A cysteine in a surface loop, followed closely by two prolines, is the landmark of this site. The target is a TusA family sulfurtransferase from Myxococcota, and proteins of this family typically carry sulfur on such a cysteine. The binder is a nanobody.

Target sequence: MAAHELDCKGLNCPMPIVRLSQAMRRLTAGEVIVIEADDPAFRADLEAWVRRFGHVIETFDAVTDRIVRATVKKS

Starting nanobody: EVQLVESGGGLVQPGGSLRLSCAASGRTDSIDYNGWFRQAPGKGRELVASISTRGGRTYYPDSVEGRFTISRDNAKRMVYLQMNSLRAEDTAVYYCAAFRFLEDEPVIIYWGQGTQVTVSS

Folding the sequences together gives this model.
């Protein structure tokens, strides 16, 4: 299974979500993408975005004190 | 068909303040975020403030946090950037931006034409 990954460290809200929405166009339903970000607002933005467009956050992990990694499944 | 028009740029001394305004017209009810970007000569555009239209959450990069404040007046369809404690490195063209997220389509980013801010003694 080919992994899809986005590095959004250093990007400010809403830019990580902008990048994620663009990448989602290349995925089919059921595929996942892994995204790393360090913007404090990222979790709230991601949760609102997946709820609005019907996607799923499968995992959300702290990599460091600032960096988080989320696995998002396209529905 | 969102149009954005910036105003309020100009020449200001270091330590001074300036308030930028962005008048929005057209189909503004579907905008998800408003933001301000700046572009110094020879550099790319960088985001300096953003605000969500739902909930009013704001964000600032470290370089301007504590000095810049974004706000919205929904009734007047205005977005503002209050810039305090200005420094020479804040000199740039400032652009208002609006973000529209769409299902199954690319995000649409609307840009204004920009307003010059020059910080010089």
């Amino acid at each position: 299974m080919a992994a899809h990954e986005l590095d959004c460290k250093g990007l400010n809200c809403p830019m990580p979500i902008v990048r994620l929405s663009q990448a989602m166009r290349r995925l089919t339903a059921g595929e996942v993408i892994v995204i790393e970000a360090d913007d404090p607002a990222f979790r709230a933005d991601l949760e609102a975005w997946v709820r609005r467009f019907g996607h799923v956050i499968e995992t959300f992990d702290a990599v460091t004190d600032r960096i988080v990694r989320a696995t998002v499944k396209k529905s | 068909e969102v149009q954005l028009v910036e105003s309020g740029g100009g020449l200001v001394q270091p330590g001074g303040s300036l308030r930028l305004s962005c008048a929005a017209s057209g189909r503004t009810d579907s905008i998800d975020y408003n933001g301000w970007f700046r572009q110094a000569p020879g550099k790319g555009r960088e985001l300096v403030a953003s605000i969500s239209t739902r909930g009013g959450r704001t964000y600032y990069p470290d370089s301007v946090e504590g000095r810049f404040t974004i706000s919205r007046d929904n009734a007047k369809r205005m977005v503002y950037l209050q810039m305090n404690s200005l420094r020479a490195e804040d000199t740039a063209v400032y652009y208002c931006a609006a973000f529209r997220f769409l299902e199954d389509e690319p995000v649409i980013i609307y840009w204004g034409q920009g307003t010059q801010v020059t910080v010089s003694s």

Residues are numbered sequentially along each chain, without an antibody numbering scheme. All structures and binding effects here are computed, and none is measured. Each variant mutates the working design, the best nanobody so far, and is compared with it.

The first variant changes D to N at position 32, R to S at position 57 and Y to E at position 59. In CDR1, D32 forms a salt bridge with the target's R52. In CDR2, R57 rests against the target's A44, while Y59 hydrogen bonds to N12 and lies against C13 and D39. The variant is expected to be a weaker binder. It has no reliable modelled pose, so its contacts are unknown. Losing the salt bridge could matter, but the three effects cannot be separated.

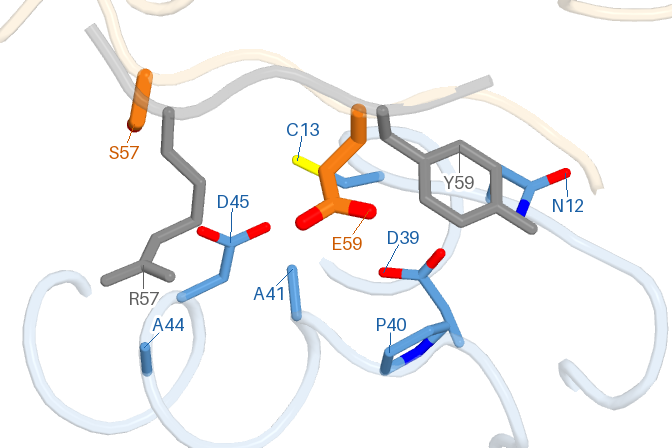
Y to E at position 59 and R to S at position 57 near the target's N12, C13, D39 and A44, with old side chains in gray, new ones in orange and target residues in blue. The close-ups each come from a single predicted structure, whose polar contacts are dashed; the text goes by what most predictions agree on, which may be fewer bonds.

Another variant combines Y to G at position 33, F to W at position 99 and F to Y at position 101. Y33, in CDR1, covers the target's P14 and hydrogen bonds to D45. In CDR3, F99 touches the target's P14, M15 and V18, and F101 nestles among I17, V18, S21, W49 and F53, with a backbone hydrogen bond to R52. Weaker binding is predicted, and the placement is uncertain. One ring disappears and two grow, any of which might spoil the fit.

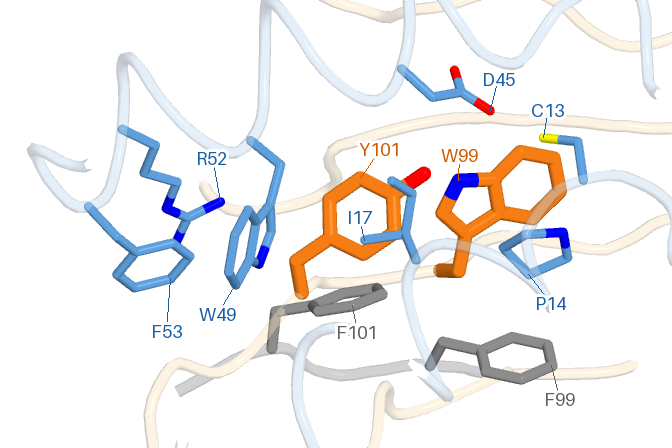
F to Y at position 101 and F to W at position 99, with the target's P14, I17, W49 and F53.

Next come S to L at position 50, Y to A at position 59 and F to I at position 101. S50, in CDR2, hydrogen bonds to the backbone of the target's C13, Y59 lies along the same loop, and F101 sits against the helices. This combination is also expected to bind more weakly, with no dependable pose. Leucine cannot replace the serine's hydrogen bond, and the other two mutations remove aromatic surface, so several explanations remain open.

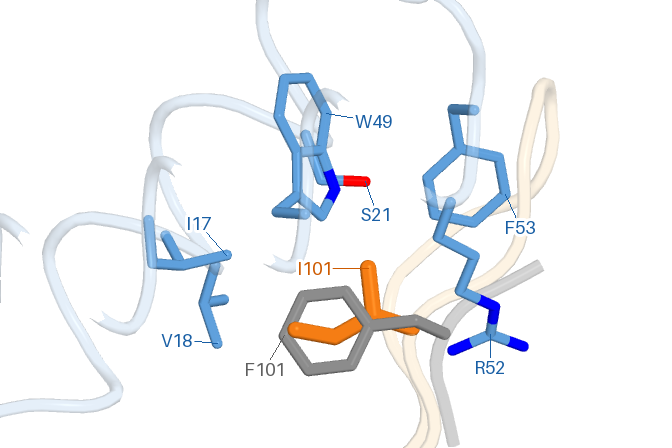
F to I at position 101 among the target's I17, V18, W49 and F53.

A single mutation, Y to M at position 33, replaces the ring that meets the target's P14 and D45. The result is expected to be a weaker binder, and the model cannot place it with confidence. Methionine is hydrophobic, but it lacks the hydroxyl and the flat face that suits a proline neighbour.

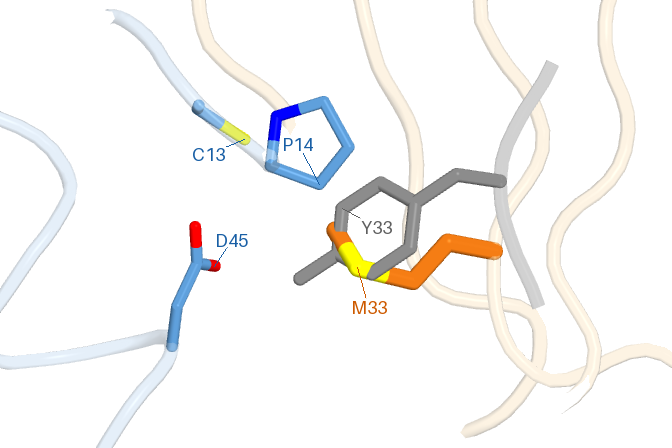
Y to M at position 33 beside the target's C13, P14 and D45.

Y to G at position 33, now tested alone, removes the side chain that touches the target's P14 and D45. Predicted binding is much weaker, with no trustworthy pose. Glycine probably leaves a gap over the proline and may also loosen CDR1.

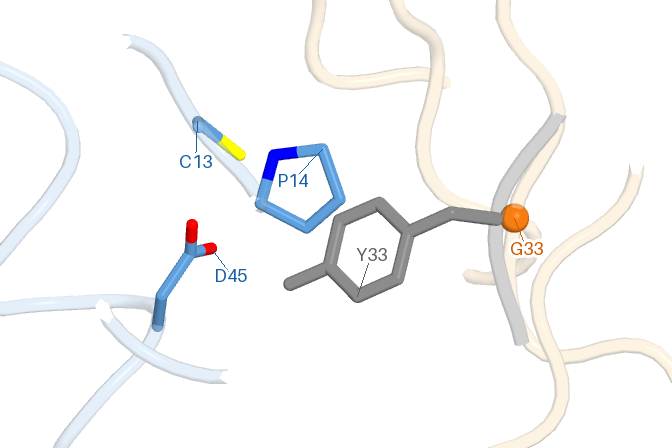
Y to G at position 33, laid onto the working design's pose near the target's C13, P14 and D45.

The following variant has S to D at position 50, Y to F at position 59 and F to K at position 99. S50 and Y59 hydrogen bond to the target's cysteine loop, and F99 contacts P14, M15 and V18. A weaker binder is expected, and no clear binding mode emerges. Placing lysine against a nonpolar patch may be costly, as may the loss of either hydroxyl.

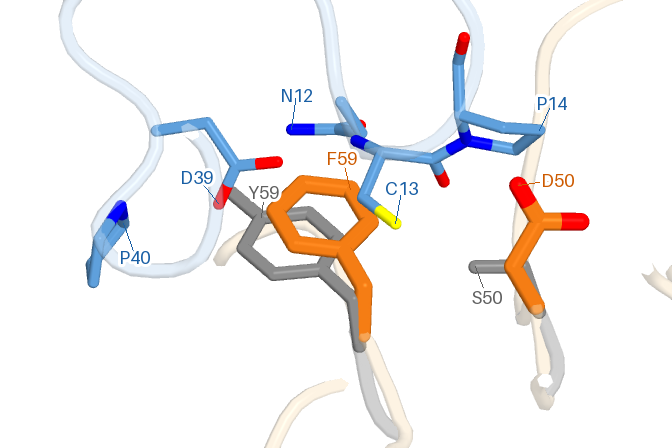
Y to F at position 59 and S to D at position 50, laid onto the working design's pose by the target's N12, C13 and D39.

Y to H at position 33 is then joined by R to Y at position 54 and L to I at position 102. Y33 meets the target's P14 and D45, R54 in CDR2 sits near the similarly charged R52, and L102 in CDR3 only grazes F53. The variant is expected to be a weaker binder, and its pose is unresolved. Any relief of charge repulsion seems to be outweighed, perhaps by the loss of Y33.

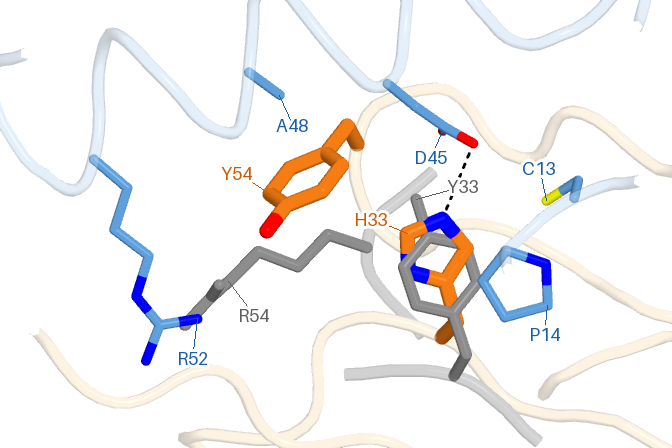
Y to H at position 33 and R to Y at position 54, with the target's P14, D45 and R52.

F to W at position 101 enlarges the ring that lies among the target's I17, V18, S21, W49 and F53. The prediction is for weaker binding, without a convincing pose. Since this mutation comes alone, it suggests that the hollow accommodates phenylalanine better than the bulkier indole.

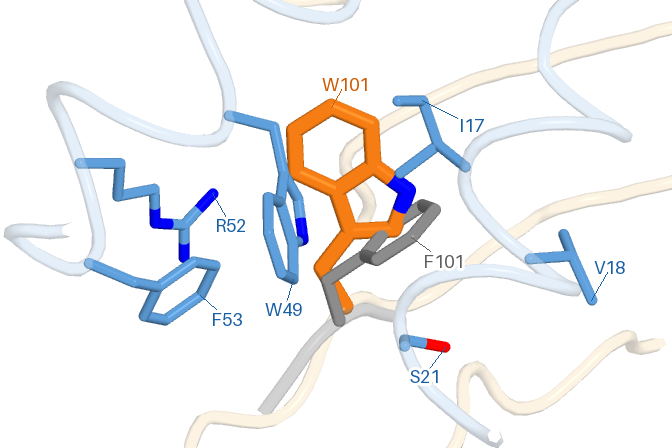
F to W at position 101, surrounded by the target's I17, V18, S21, W49 and F53.

Three aromatic residues change together in Y to L at position 33, Y to H at position 59 and F to L at position 99. Between them, the original rings cover the target's loop from N12 to P14, along with neighbours such as V18, D39 and D45. This variant is expected to be a much weaker binder and cannot be positioned reliably. Losing Y33 is a plausible contributor, though the other mutations may share the cost.

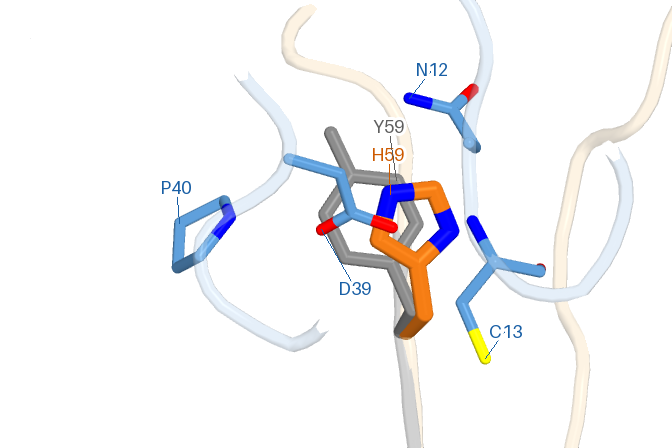
Y to H at position 59, laid onto the working design's pose next to the target's N12, C13 and D39.

Tyrosines enter CDR3 through F to Y at position 99, F to Y at position 101 and E to Y at position 105. The phenylalanines lie on largely nonpolar target surface, while E105 just reaches the target's R25. Binding is expected to weaken, and the modelled arrangement is uncertain. The added hydroxyls may lack partners, or the lost negative charge may matter.

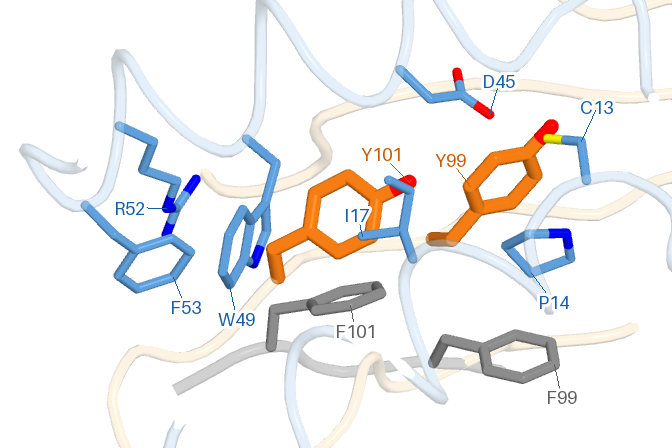
F to Y at positions 101 and 99, with the target's P14, I17, W49 and F53.

Y to V at position 33 puts a short, branched side chain where the ring meets the target's P14 and D45. It too gives a predicted weaker binder with no secure pose. Methionine, glycine and valine each fall short as single replacements, which suggests that hydrophobicity or flexibility cannot substitute for tyrosine's shape and hydroxyl. The starting nanobody is still the working design.

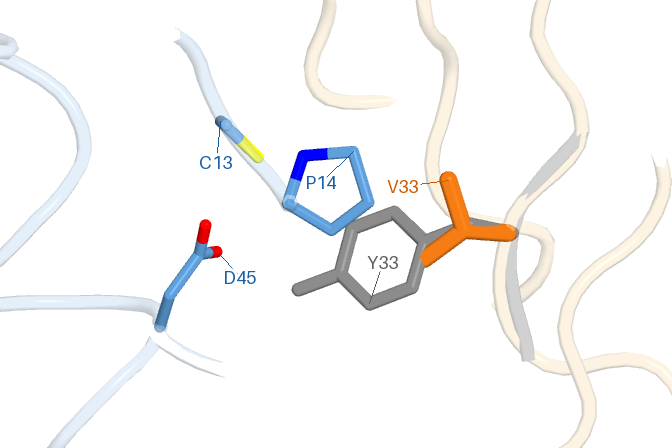
Y to V at position 33, laid onto the working design's pose beside the target's C13, P14 and D45.

P to E at position 106 alters a CDR3 residue that leans on the target's R25. This variant is expected to be a stronger binder and becomes the working design. E106 keeps the contact and adds a salt bridge to R25. The binder's D104 gains a salt bridge and a backbone hydrogen bond to the same arginine, and the backbone of E105 bonds to the target's S21, while E103 draws back from F53. Complementary charge probably helps, and removing proline may let the loop settle against the helix.

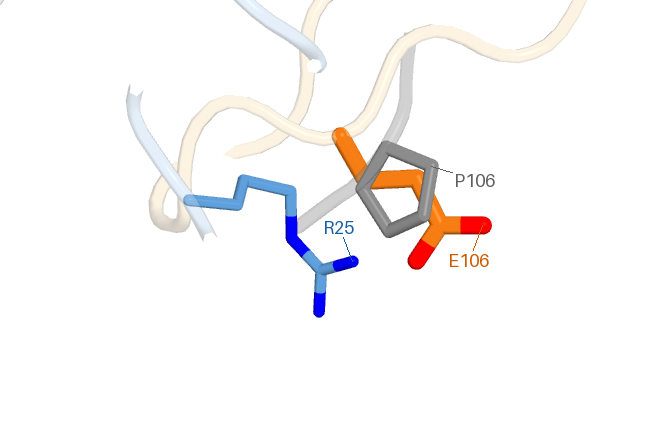
P to E at position 106 next to the target's R25.

Y to D at position 59 follows. In the working design's current pose, Y59 touches the target's C13 and A41 and hydrogen bonds to D45. A much stronger binder is expected, and the mutation is carried forward. D59 fits against the target's N12 and C13, hydrogen bonding to N12 and to the C13 backbone. The binder's Y60 adds a backbone hydrogen bond to N12, although V107 loses contact with the target's Q22.

The short carboxylate seems well matched to the loop's hydrogen bond donors, despite the nearby negative charge of the target's D39. Glutamate, alanine, phenylalanine and histidine appeared here only alongside other mutations, so those variants did not show that tyrosine was needed.

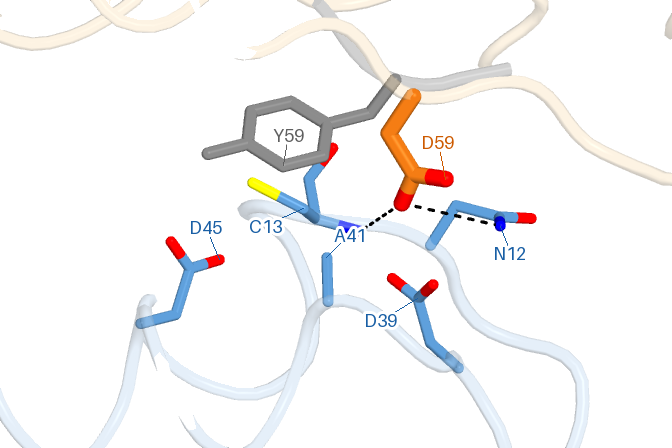
Y to D at position 59 among the target's N12, C13, D39, A41 and D45.

The next variant makes three mutations in CDR3: F to I at position 99, E to P at position 103 and E to D at position 105. F99 contacts the target's P14, M15 and V18, and E103 brushes F53. E105 lies against S21, R25 and F53, hydrogen bonding to H55 and, through its backbone, to S21. The trio is expected to bind more strongly, and all three enter the working design.

I99 touches only the target's P14, but the framework residues F37 and L47 now reach M15, and V107 regains Q22. P103 remains at the margin. D105 keeps the hydrogen bonds, rests on the target's M24 and R25, and forms a salt bridge with K74, while D104 loses its bridge to R25. The gain may come from this new charge pair or from the framework contacts, and this comparison cannot apportion it.

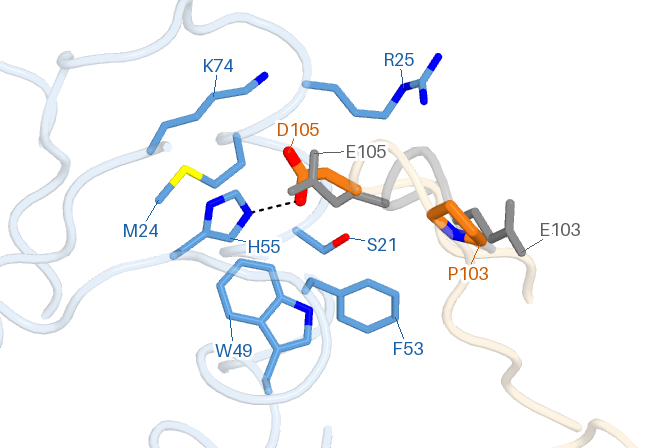
E to D at position 105 and E to P at position 103, with the target's S21, M24, R25, F53, H55 and K74.

P to Q at position 103 replaces a residue that scarcely meets the target's F53. Predicted binding is about the same, so proline stays. Glutamine makes fuller contact with F53 to no evident benefit, which suggests that this position does not depend on proline.

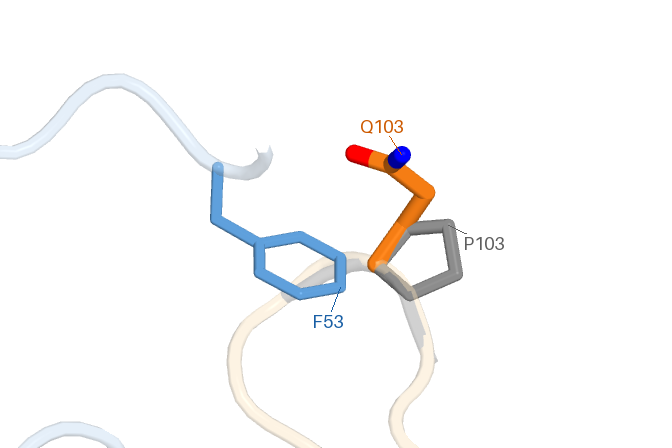
P to Q at position 103 beside the target's F53.

D to E at position 105 restores the longer acid where aspartate engages the target's S21, M24, R25, H55 and K74. The variant is expected to be a weaker binder, and aspartate is retained. Glutamate keeps the hydrogen bonds and the salt bridge and even adds contact with the target's W49, so the contacts do not explain the loss. Its extra flexibility may carry a cost. This reversal does support a contribution from D105 to the earlier gain.

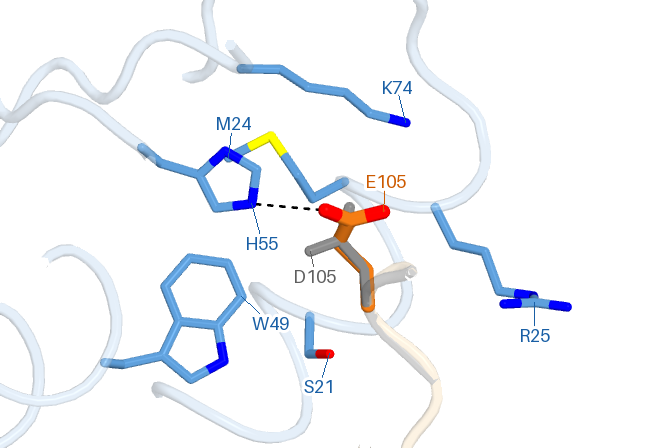
D to E at position 105, with the target's S21, M24, R25, W49, H55 and K74.

I to L at position 109 exchanges isomers at a CDR3 position in slight contact with the target's V18. No appreciable change in binding is expected, and isoleucine stays. Leucine skims both V18 and Q22, probably too lightly for its shape to matter.

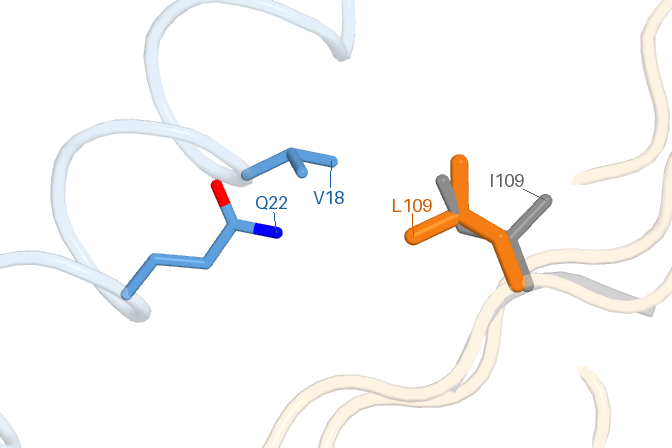
I to L at position 109 near the target's V18 and Q22.

The best design overall carries Y to D at position 59, F to I at position 99, E to P at position 103, E to D at position 105 and P to E at position 106. It is expected to be a much stronger binder than the starting nanobody, and its interface is modelled with confidence.

Best design: EVQLVESGGGLVQPGGSLRLSCAASGRTDSIDYNGWFRQAPGKGRELVASISTRGGRTDYPDSVEGRFTISRDNAKRMVYLQMNSLRAEDTAVYYCAAIRFLPDDEVIIYWGQGTQVTVSS

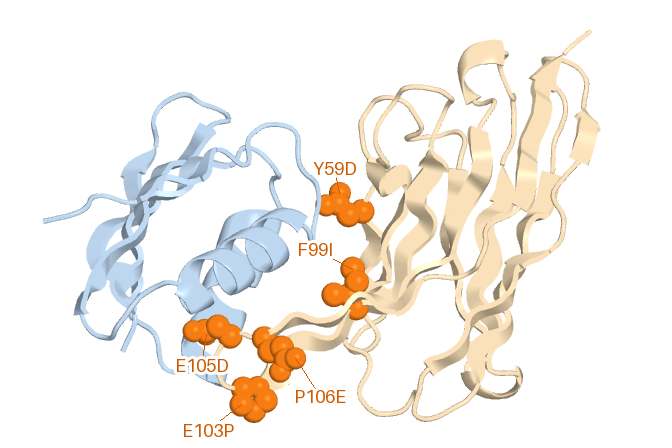
The whole final complex, with the target in pale blue, the binder in pale orange and the side chains that differ from the start as orange spheres.

At the target's cysteine loop, the predictions favor short polar side chains, with the binder's D59 bonding to N12 and the C13 backbone, and S50 to that same backbone. They favor tyrosine at position 33, which in the final model covers the target's C13 and P14 without its earlier bond to D45, suggesting that the ring matters most. Phenylalanine at position 101 suits the hollow lined by the target's I17, V18, W49 and F53. Nonpolar binder residues F37, L47, I99 and V107 cover the neighbouring surface around P14, M15 and V18.

Along the target's basic edge, the predictions favor an acidic CDR3, especially aspartate at position 105 facing H55 and K74. Glutamate is preferred to proline at position 106, although its salt bridge to R25 does not persist in the final model. The binder's D32 pairs with the target's R52 but is never tested alone. Positions 103 and 109 tolerate the alternatives tried. The predictions argue against removing the ring at position 33, enlarging the one at position 101, or lengthening the acid at position 105.